A binder for this site on a DUF4468 domain-containing protein from Bacteroidota has to meet two kinds of chemistry at once. Aromatic rings on the target's strands and greasy side chains in its loops lie among lysines, glutamates and aspartates, so covering nonpolar surface risks burying a charge without a partner.

The target sequence: MKLFAFALLLILQSAFAQDAMQLTSTGFAAVEIPRPPKPDDRVQEQIKAWLAEFNRRNEFGYDVYDVTASSLKIDSYKDNAFYYQNKGETFQHRVKYTIALDIRENVIVYKFSVREIYAGKVLTELTVAKFFTSDGKLKSDYLEVKPSLEKTANDMLRSFADYMALLK

The starting design, a helical minibinder of 69 residues: DAERFRREARQALREELGDIDDAEDAAEFGRAVQRALRESGGDLDPEDRRIVIRFLIFQLRLRRRERRR

Here is the predicted structure of the unmutated complex.
């Protein structure tokens, strides 16, 4: 009985993560997570607490902006957000990203966007679209980009969703 | 330190791709190096210089391959 209950809980967590976000040439689509049943100000306080904890060791800091009663945006950085390999050489990139949050009646709408891609300290001309062909297929030089960036983005979403669920 | 970065980039390019005889390839790499210097403000530590130079050479390789198709 207890093993079955643990398996059910794990399945529920995995199902949410499996359905969350997939990378295409235009980036990630917005997704919805359950909203805590609390007033908007308590939900916003929990969001800001998550940001402080999630970015605790981020040497670049983070910015919260475009704040309204029911929405906000966050800009932050993720080191080694994705990678790819070419002829035995591994390339890793820091990403500047935006999370746009819209607090609705029963859900929080979560939109993750890649804004800037860095090589070391240098802003590159790379964009998510440049990893894909014009017909939307991943270029062969960048095979690891989709799974690795998806893992980064979905680990972040899971962290957010789990933290918000603590506010009951 | 700009001169060091240019020297390191040219040396690495020669080691990786040999002497570049195509003037367009050489000019493209030179522009990429100059852009990287502008974006960094010319202040790159040794690790960042290595990372950026490797990336610029990889990008040049891809563009050369695309032109030869």
């Amino acid at each position: 009985m207890k093993l079955f209950a643990f398996a059910l809980l794990l399945i529920l967590q995995s199902a949410f993560a499996q359905d969350a976000m997939q990378l295409t040439s235009t980036g990630f689509a917005a997704v919805e997570i359950p909203r805590p049943p609390k007033p908007d100000d308590r939900v916003q306080e929990q969001i800001k607490a998550w940001l402080a904890e999630f970015n605790r060791r981020n040497e670049f800091g983070y910015d919260v902006y475009d704040v309204t009663a029911s929405s906000l945006k966050i800009d932050s950085y993720k080191d080694n957000a994705f990678y790819y390999q070419n002829k035995g050489e591994t390339f890793q990139h820091r990403v500047k990203y935006t999370i746009a949050l819209d607090i609705r009646e029963n859900v929080i709408v979560y939109k993750f966007s890649v804004r800037e891609i860095y090589a070391g300290k240098v802003l590159t001309e790379l964009t998510v679209a440049k990893f894909f062909t014009s017909d939307g297929k991943l270029k062969s030089d960048y095979l690891e980009v989709k799974p690795s960036l998806e893992k980064t983005a979905n680990d972040m979403l899971r962290s957010f969703a789990d933290y918000m669920a603590l506010l009951k | 330190d700009a001169e060091r970065f240019r020297r390191e980039a040219r040396q690495a390019l020669r080691e990786e791709l040999g002497d570049i005889d195509d003037a367009e390839d050489a000019a493209e790499f030179g522009r990429a190096v100059q852009r990287a210097l502008r974006e960094s403000g010319g202040d790159l530590d040794p690790e960042d210089r290595r990372i950026v130079i490797r990336f610029l050479i990889f990008q040049l390789r891809l563009r050369r391959r695309e032109r030869r198709r």

However plausible they look, all structures and binding effects here were computed, not measured. Each variant was made from the best design so far.

## Variant 1: A36D and E39D

Two aspartates entered the binder's second helix, where Ala36 had grazed the target's Val122 and Glu39 had rested against it. The variant scored far below the start, with no reliable placement on the target. Short, charged side chains may have suited that nonpolar valine poorly.

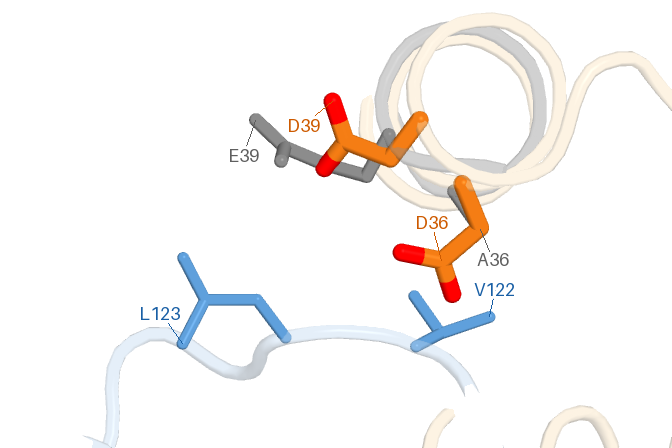
A36D and E39D by the target's Val122 and Leu123, with old side chains gray, new ones orange and target residues blue. Dashes in these pictures mark polar contacts in a single prediction; the discussion ignores those that don't recur across predictions.

## Variant 2: D43T, F58T and Q59I

Asp43, in a binder loop, had brushed the target's Lys121. On the third helix, Phe58 had touched the target's Tyr84, Asn86, Phe91 and Tyr142, and Gln59 had hydrogen-bonded to Tyr142. Replacing all three scored far below the start and gave no trustworthy complex. The lost hydrogen bond was one possible cause.

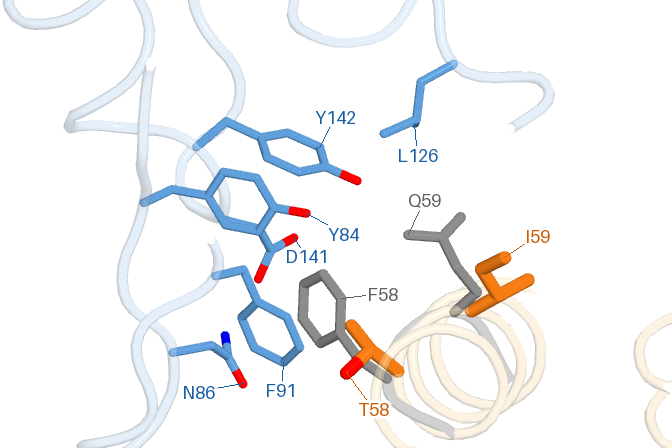
F58T and Q59I overlaid on the earlier pose, near the target's Tyr84, Phe91 and Tyr142.

## Variant 3: R35Y

Arg35, on the second helix, had formed a salt bridge with the target's Glu125. Tyrosine scored far below it, and the binder's position became uncertain. Losing the charge pair may have mattered in these surroundings, or the tyrosine hydroxyl may have fitted badly.

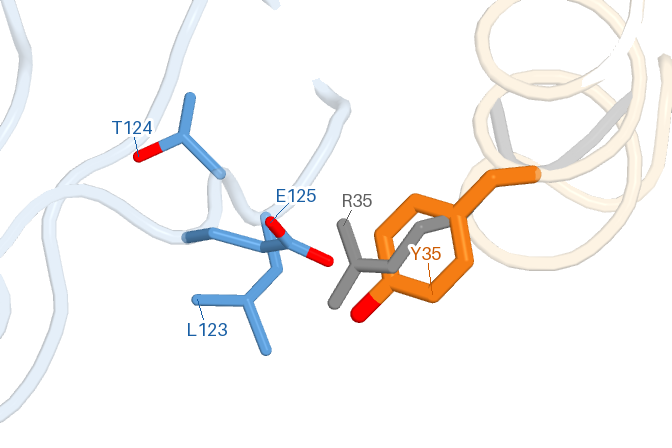
R35Y overlaid on the earlier pose, beside the target's Leu123, Thr124 and Glu125.

## Variant 4: R65K

Late in the third helix, Arg65 had paired with the target's Asp141. This variant scored above the start, and R65K was carried forward. Lysine kept the salt bridge, while the binder's Ala36 settled against the target's Val122 and Arg35 lay less snugly on Glu125. The shorter cation perhaps fitted better, though the contacts did not clearly explain the gain.

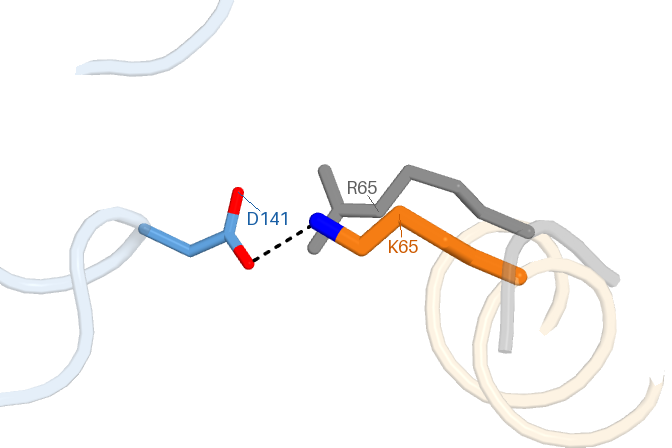
R65K beside the target's Asp141.

## Variant 5: D48E, I53A and F58P

On the third helix, Asp48 had made a salt bridge with the target's Lys121, Ile53 had no lasting target contact, and Phe58 had sat among the target's aromatic rings. The trio scored far below the best design so far, without a dependable pose. Proline, which interrupts helical hydrogen bonding, was the natural suspect, but was not tested alone.

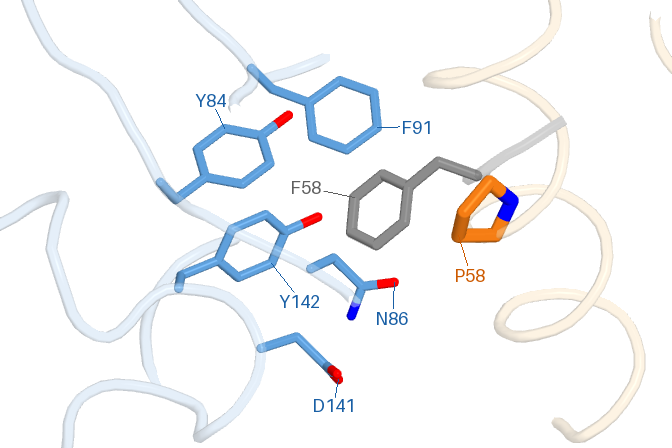
F58P overlaid on the earlier pose, near the target's Tyr84, Asn86 and Phe91.

## Variant 6: K65F

Phenylalanine replaced the binder's Lys65, the partner of the target's Asp141. It scored far below lysine, and no convincing complex emerged. Both arginine and lysine had paired with that aspartate, suggesting that positive charge mattered here.

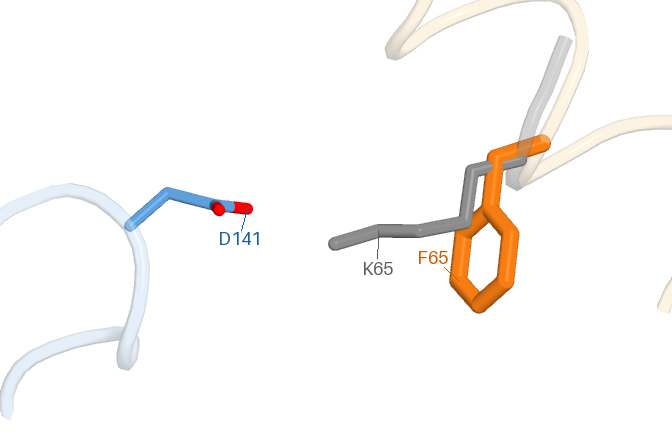
K65F next to the target's Asp141.

## Variant 7: R35Q

The binder's Arg35, still bridged to the target's Glu125, became glutamine. The result scored far below the best design so far and could not be placed reliably. A neutral amide probably offered too little in return for the salt bridge when nothing else changed.

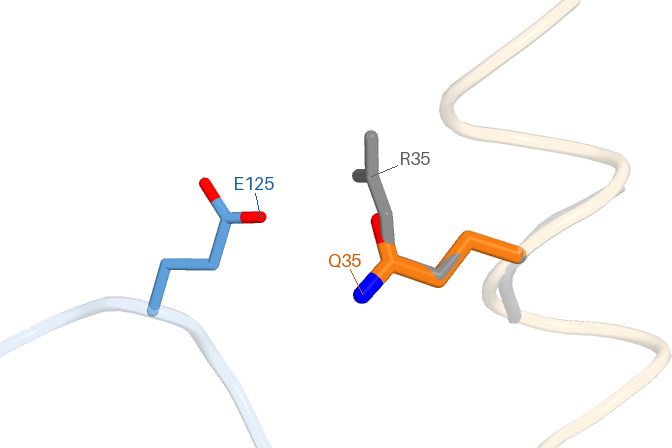
R35Q overlaid on the earlier pose, by the target's Glu125.

## Variant 8: L44Q

Leu44, in the binder's loop, had leaned on the target's Lys121. Glutamine scored below leucine. It made no consistent target contact, although the binder's Asp48 gained a hydrogen bond to the Lys121 backbone. Leucine likely made a better partner for the lysine's hydrocarbon stem.

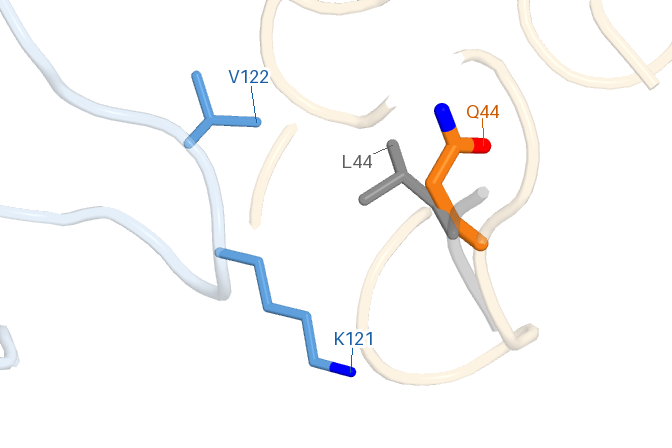
L44Q near the target's Lys121 and Val122.

## Variant 9: R54H

Arg54, on the third helix, had lain against the target's Glu89 in a salt bridge. With histidine there, the variant scored far below the best design so far and lacked a credible pose. Shorter and mostly uncharged, histidine presumably could not sustain the pairing.

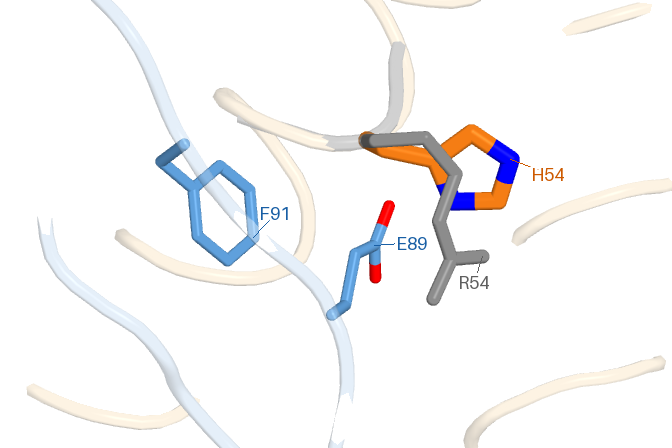
R54H overlaid on the earlier pose, near the target's Glu89 and Phe91.

## Variant 10: F55K

The binder's Phe55 had nestled among the target's His93, Ala119, Thr124 and Leu126. Lysine scored far below it, leaving the bound arrangement unresolved. A flexible, charged chain was probably a poor substitute for a flat ring on this partly nonpolar patch.

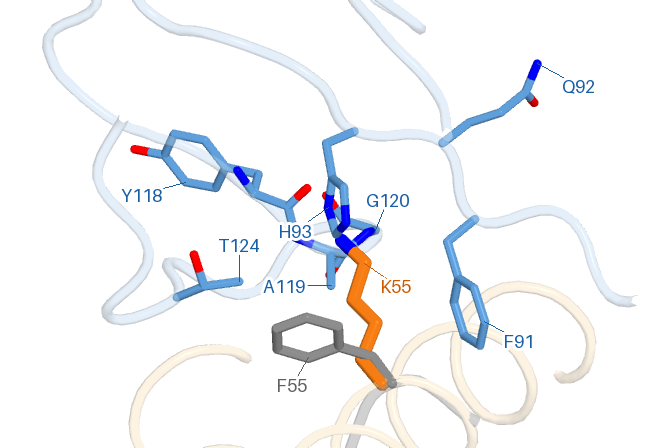
F55K overlaid on the earlier pose, near the target's His93, Ala119 and Thr124.

## Variant 11: R35T, A36P and F55Y

The binder's Arg35 had paired with the target's Glu125, Ala36 had touched Val122, and Phe55 had covered the patch around His93. Together the changes scored about level with the best design so far and were not kept.

Tyr55 retained the old ring's contacts and Pro36 stayed on Val122, while Thr35 only skimmed the target's Leu123. The binder's Glu39 moved from Val122 to Leu123, hydrogen-bonding to its backbone, and Leu44 reached Val122. These additions may have offset the missing salt bridge.

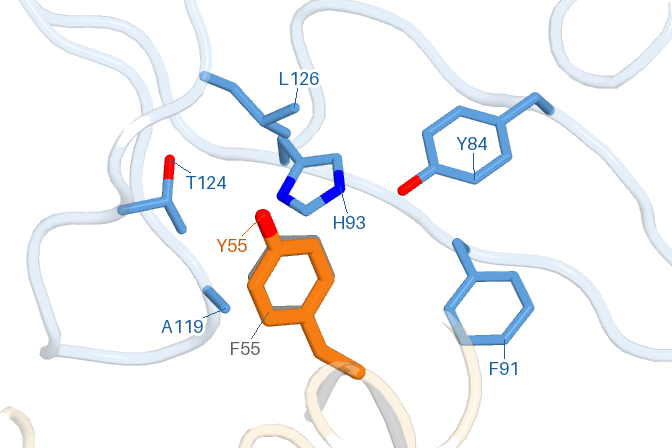
F55Y among the target's His93, Ala119, Thr124 and Leu126.

## Variant 12: A32S and F58N

Ala32, on the second helix, had no regular target contact, whereas Phe58 had touched the target's Tyr84, Asn86, Phe91 and Tyr142. The pair scored above the best design so far, and both changes were kept.

Ser32 stayed off the target, while Asn58 lay against Asn86 and Phe91 and hydrogen-bonded to Asn86, a bond the binder's Arg61 lost. The binder's Arg35, Glu39 and Leu44 gained packing against the target's Glu125, Leu123 and Val122, respectively, as Ala36 eased off Val122. An amide may have suited the polar Asn86 better than a ring, though neither change was isolated.

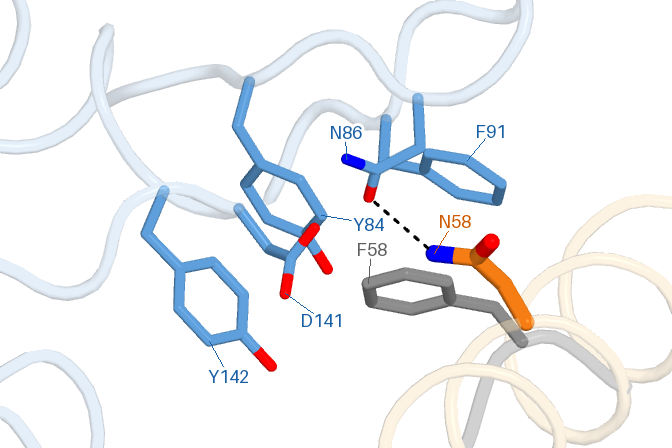
F58N with the target's Tyr84, Asn86, Phe91 and Tyr142.

## Variant 13: R35P, Q59L and L62F

The binder's Arg35 had bridged to the target's Glu125, Gln59 had hydrogen-bonded to Tyr142, and Leu62 had touched Asp141 and Tyr142. This set scored far below the best design so far, with no settled pose. Helix strain, lost polar contacts or crowding could each have contributed.

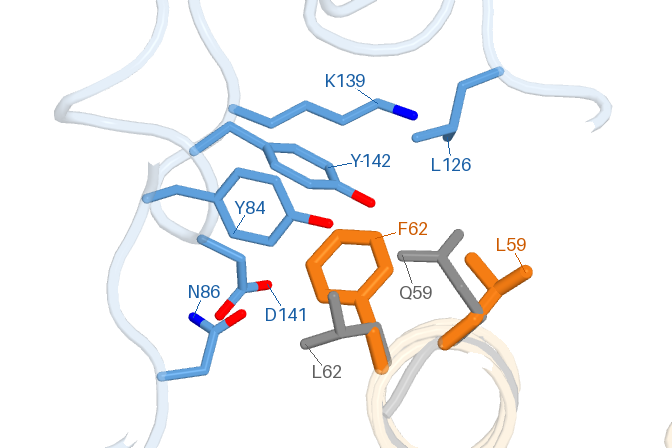
L62F and Q59L overlaid on the earlier pose, near the target's Asp141 and Tyr142.

## Variant 14: A36H, D48N and V52I

All three binder positions faced one target loop: Ala36 had grazed Val122, Val52 had pressed against it, and Asp48 had paired with Lys121. The variant scored far below the best design so far, its placement uncertain. Added bulk near the valine and the lost charge were both plausible causes.

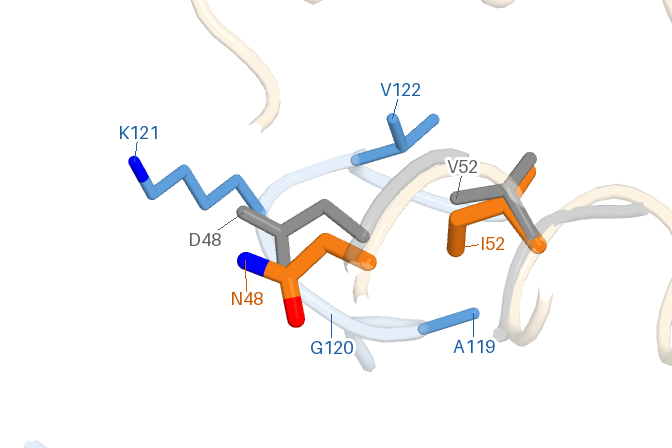
D48N and V52I overlaid on the earlier pose, by the target's Lys121 and Val122.

## Variant 15: E66Y

The binder's Glu66 had formed a salt bridge with the target's Lys139 while sitting near the like-charged Asp141. Tyrosine scored far below glutamate and yielded no reliable complex. The attraction apparently outweighed the repulsion, or the ring did not fit.

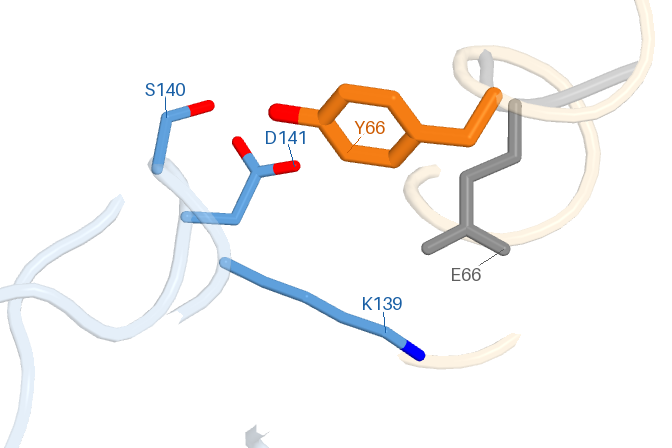
E66Y overlaid on the earlier pose, near the target's Lys139 and Asp141.

## Variant 16: R35F, F55H and L62I

The binder's Arg35 had paired with the target's Glu125, Phe55 had covered the His93 patch, and Leu62 had met Asp141 and Tyr142. This combination scored above the best design so far and was kept.

Phe35 spread across the target's Leu123, Thr124 and Glu125, while His55 and Ile62 preserved their predecessors' contacts. The binder's Ile51 reached the target's Ala119, and Gln59 added a hydrogen bond to Tyr84. Broader packing may have repaid the lost salt bridge. Yet the similar R35Y had fared badly alone, so either its hydroxyl or the accompanying changes probably mattered.

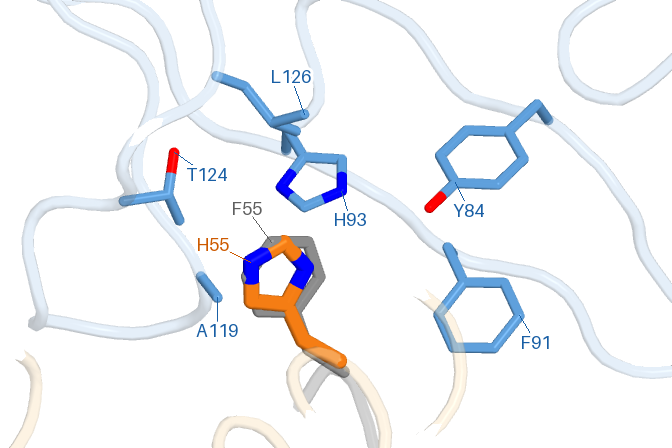
F55H among the target's His93, Ala119, Thr124 and Leu126.

## What this target wants

Variant 16 was the overall best and scored far above the start, carrying A32S, R35F, F55H, F58N, L62I and R65K.

Its sequence: DAERFRREARQALREELGDIDDAEDAAEFGRSVQFALRESGGDLDPEDRRIVIRHLINQLRIRRKERRR

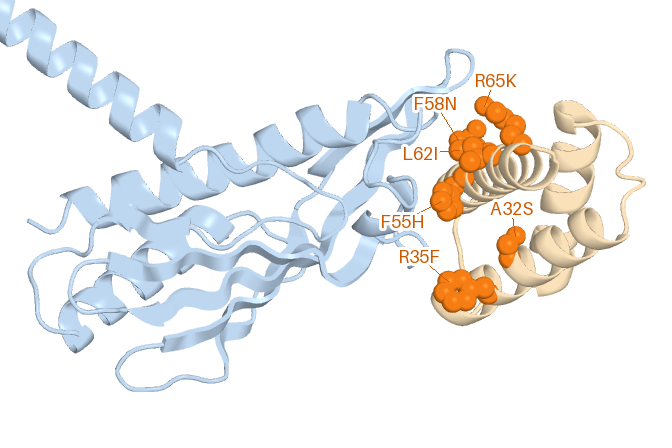
The final complex, with the target pale blue, the binder pale orange and side chains that differ from the start as orange spheres.

The predictions favored a ring at binder position 55, where phenylalanine, tyrosine and histidine all covered the same patch. Nearby, they favored the amides Asn58 and Gln59, hydrogen-bonding among the target's Tyr84, Asn86 and Tyr142, and leucine or isoleucine at 62. Nonpolar binder residues Phe35, Leu44, Ile51 and Val52 lined the target loop from Ala119 to Glu125.

Around that core, predicted binding favored complementary charges: binder acids at 48 and 66 for the target's Lys121 and Lys139, and bases at 54 and 65 for its Glu89 and Asp141. Even the target's Glu125 had a partner in the final model, the binder's Arg31.

The predictions argued against lysine at 55, glutamine at 44 and, less certainly, proline at 58 or aspartates facing the target's Val122. Above all, they disfavored removing a salt bridge with nothing in return: every single change that neutralized one of the binder's paired charges scored far below its parent.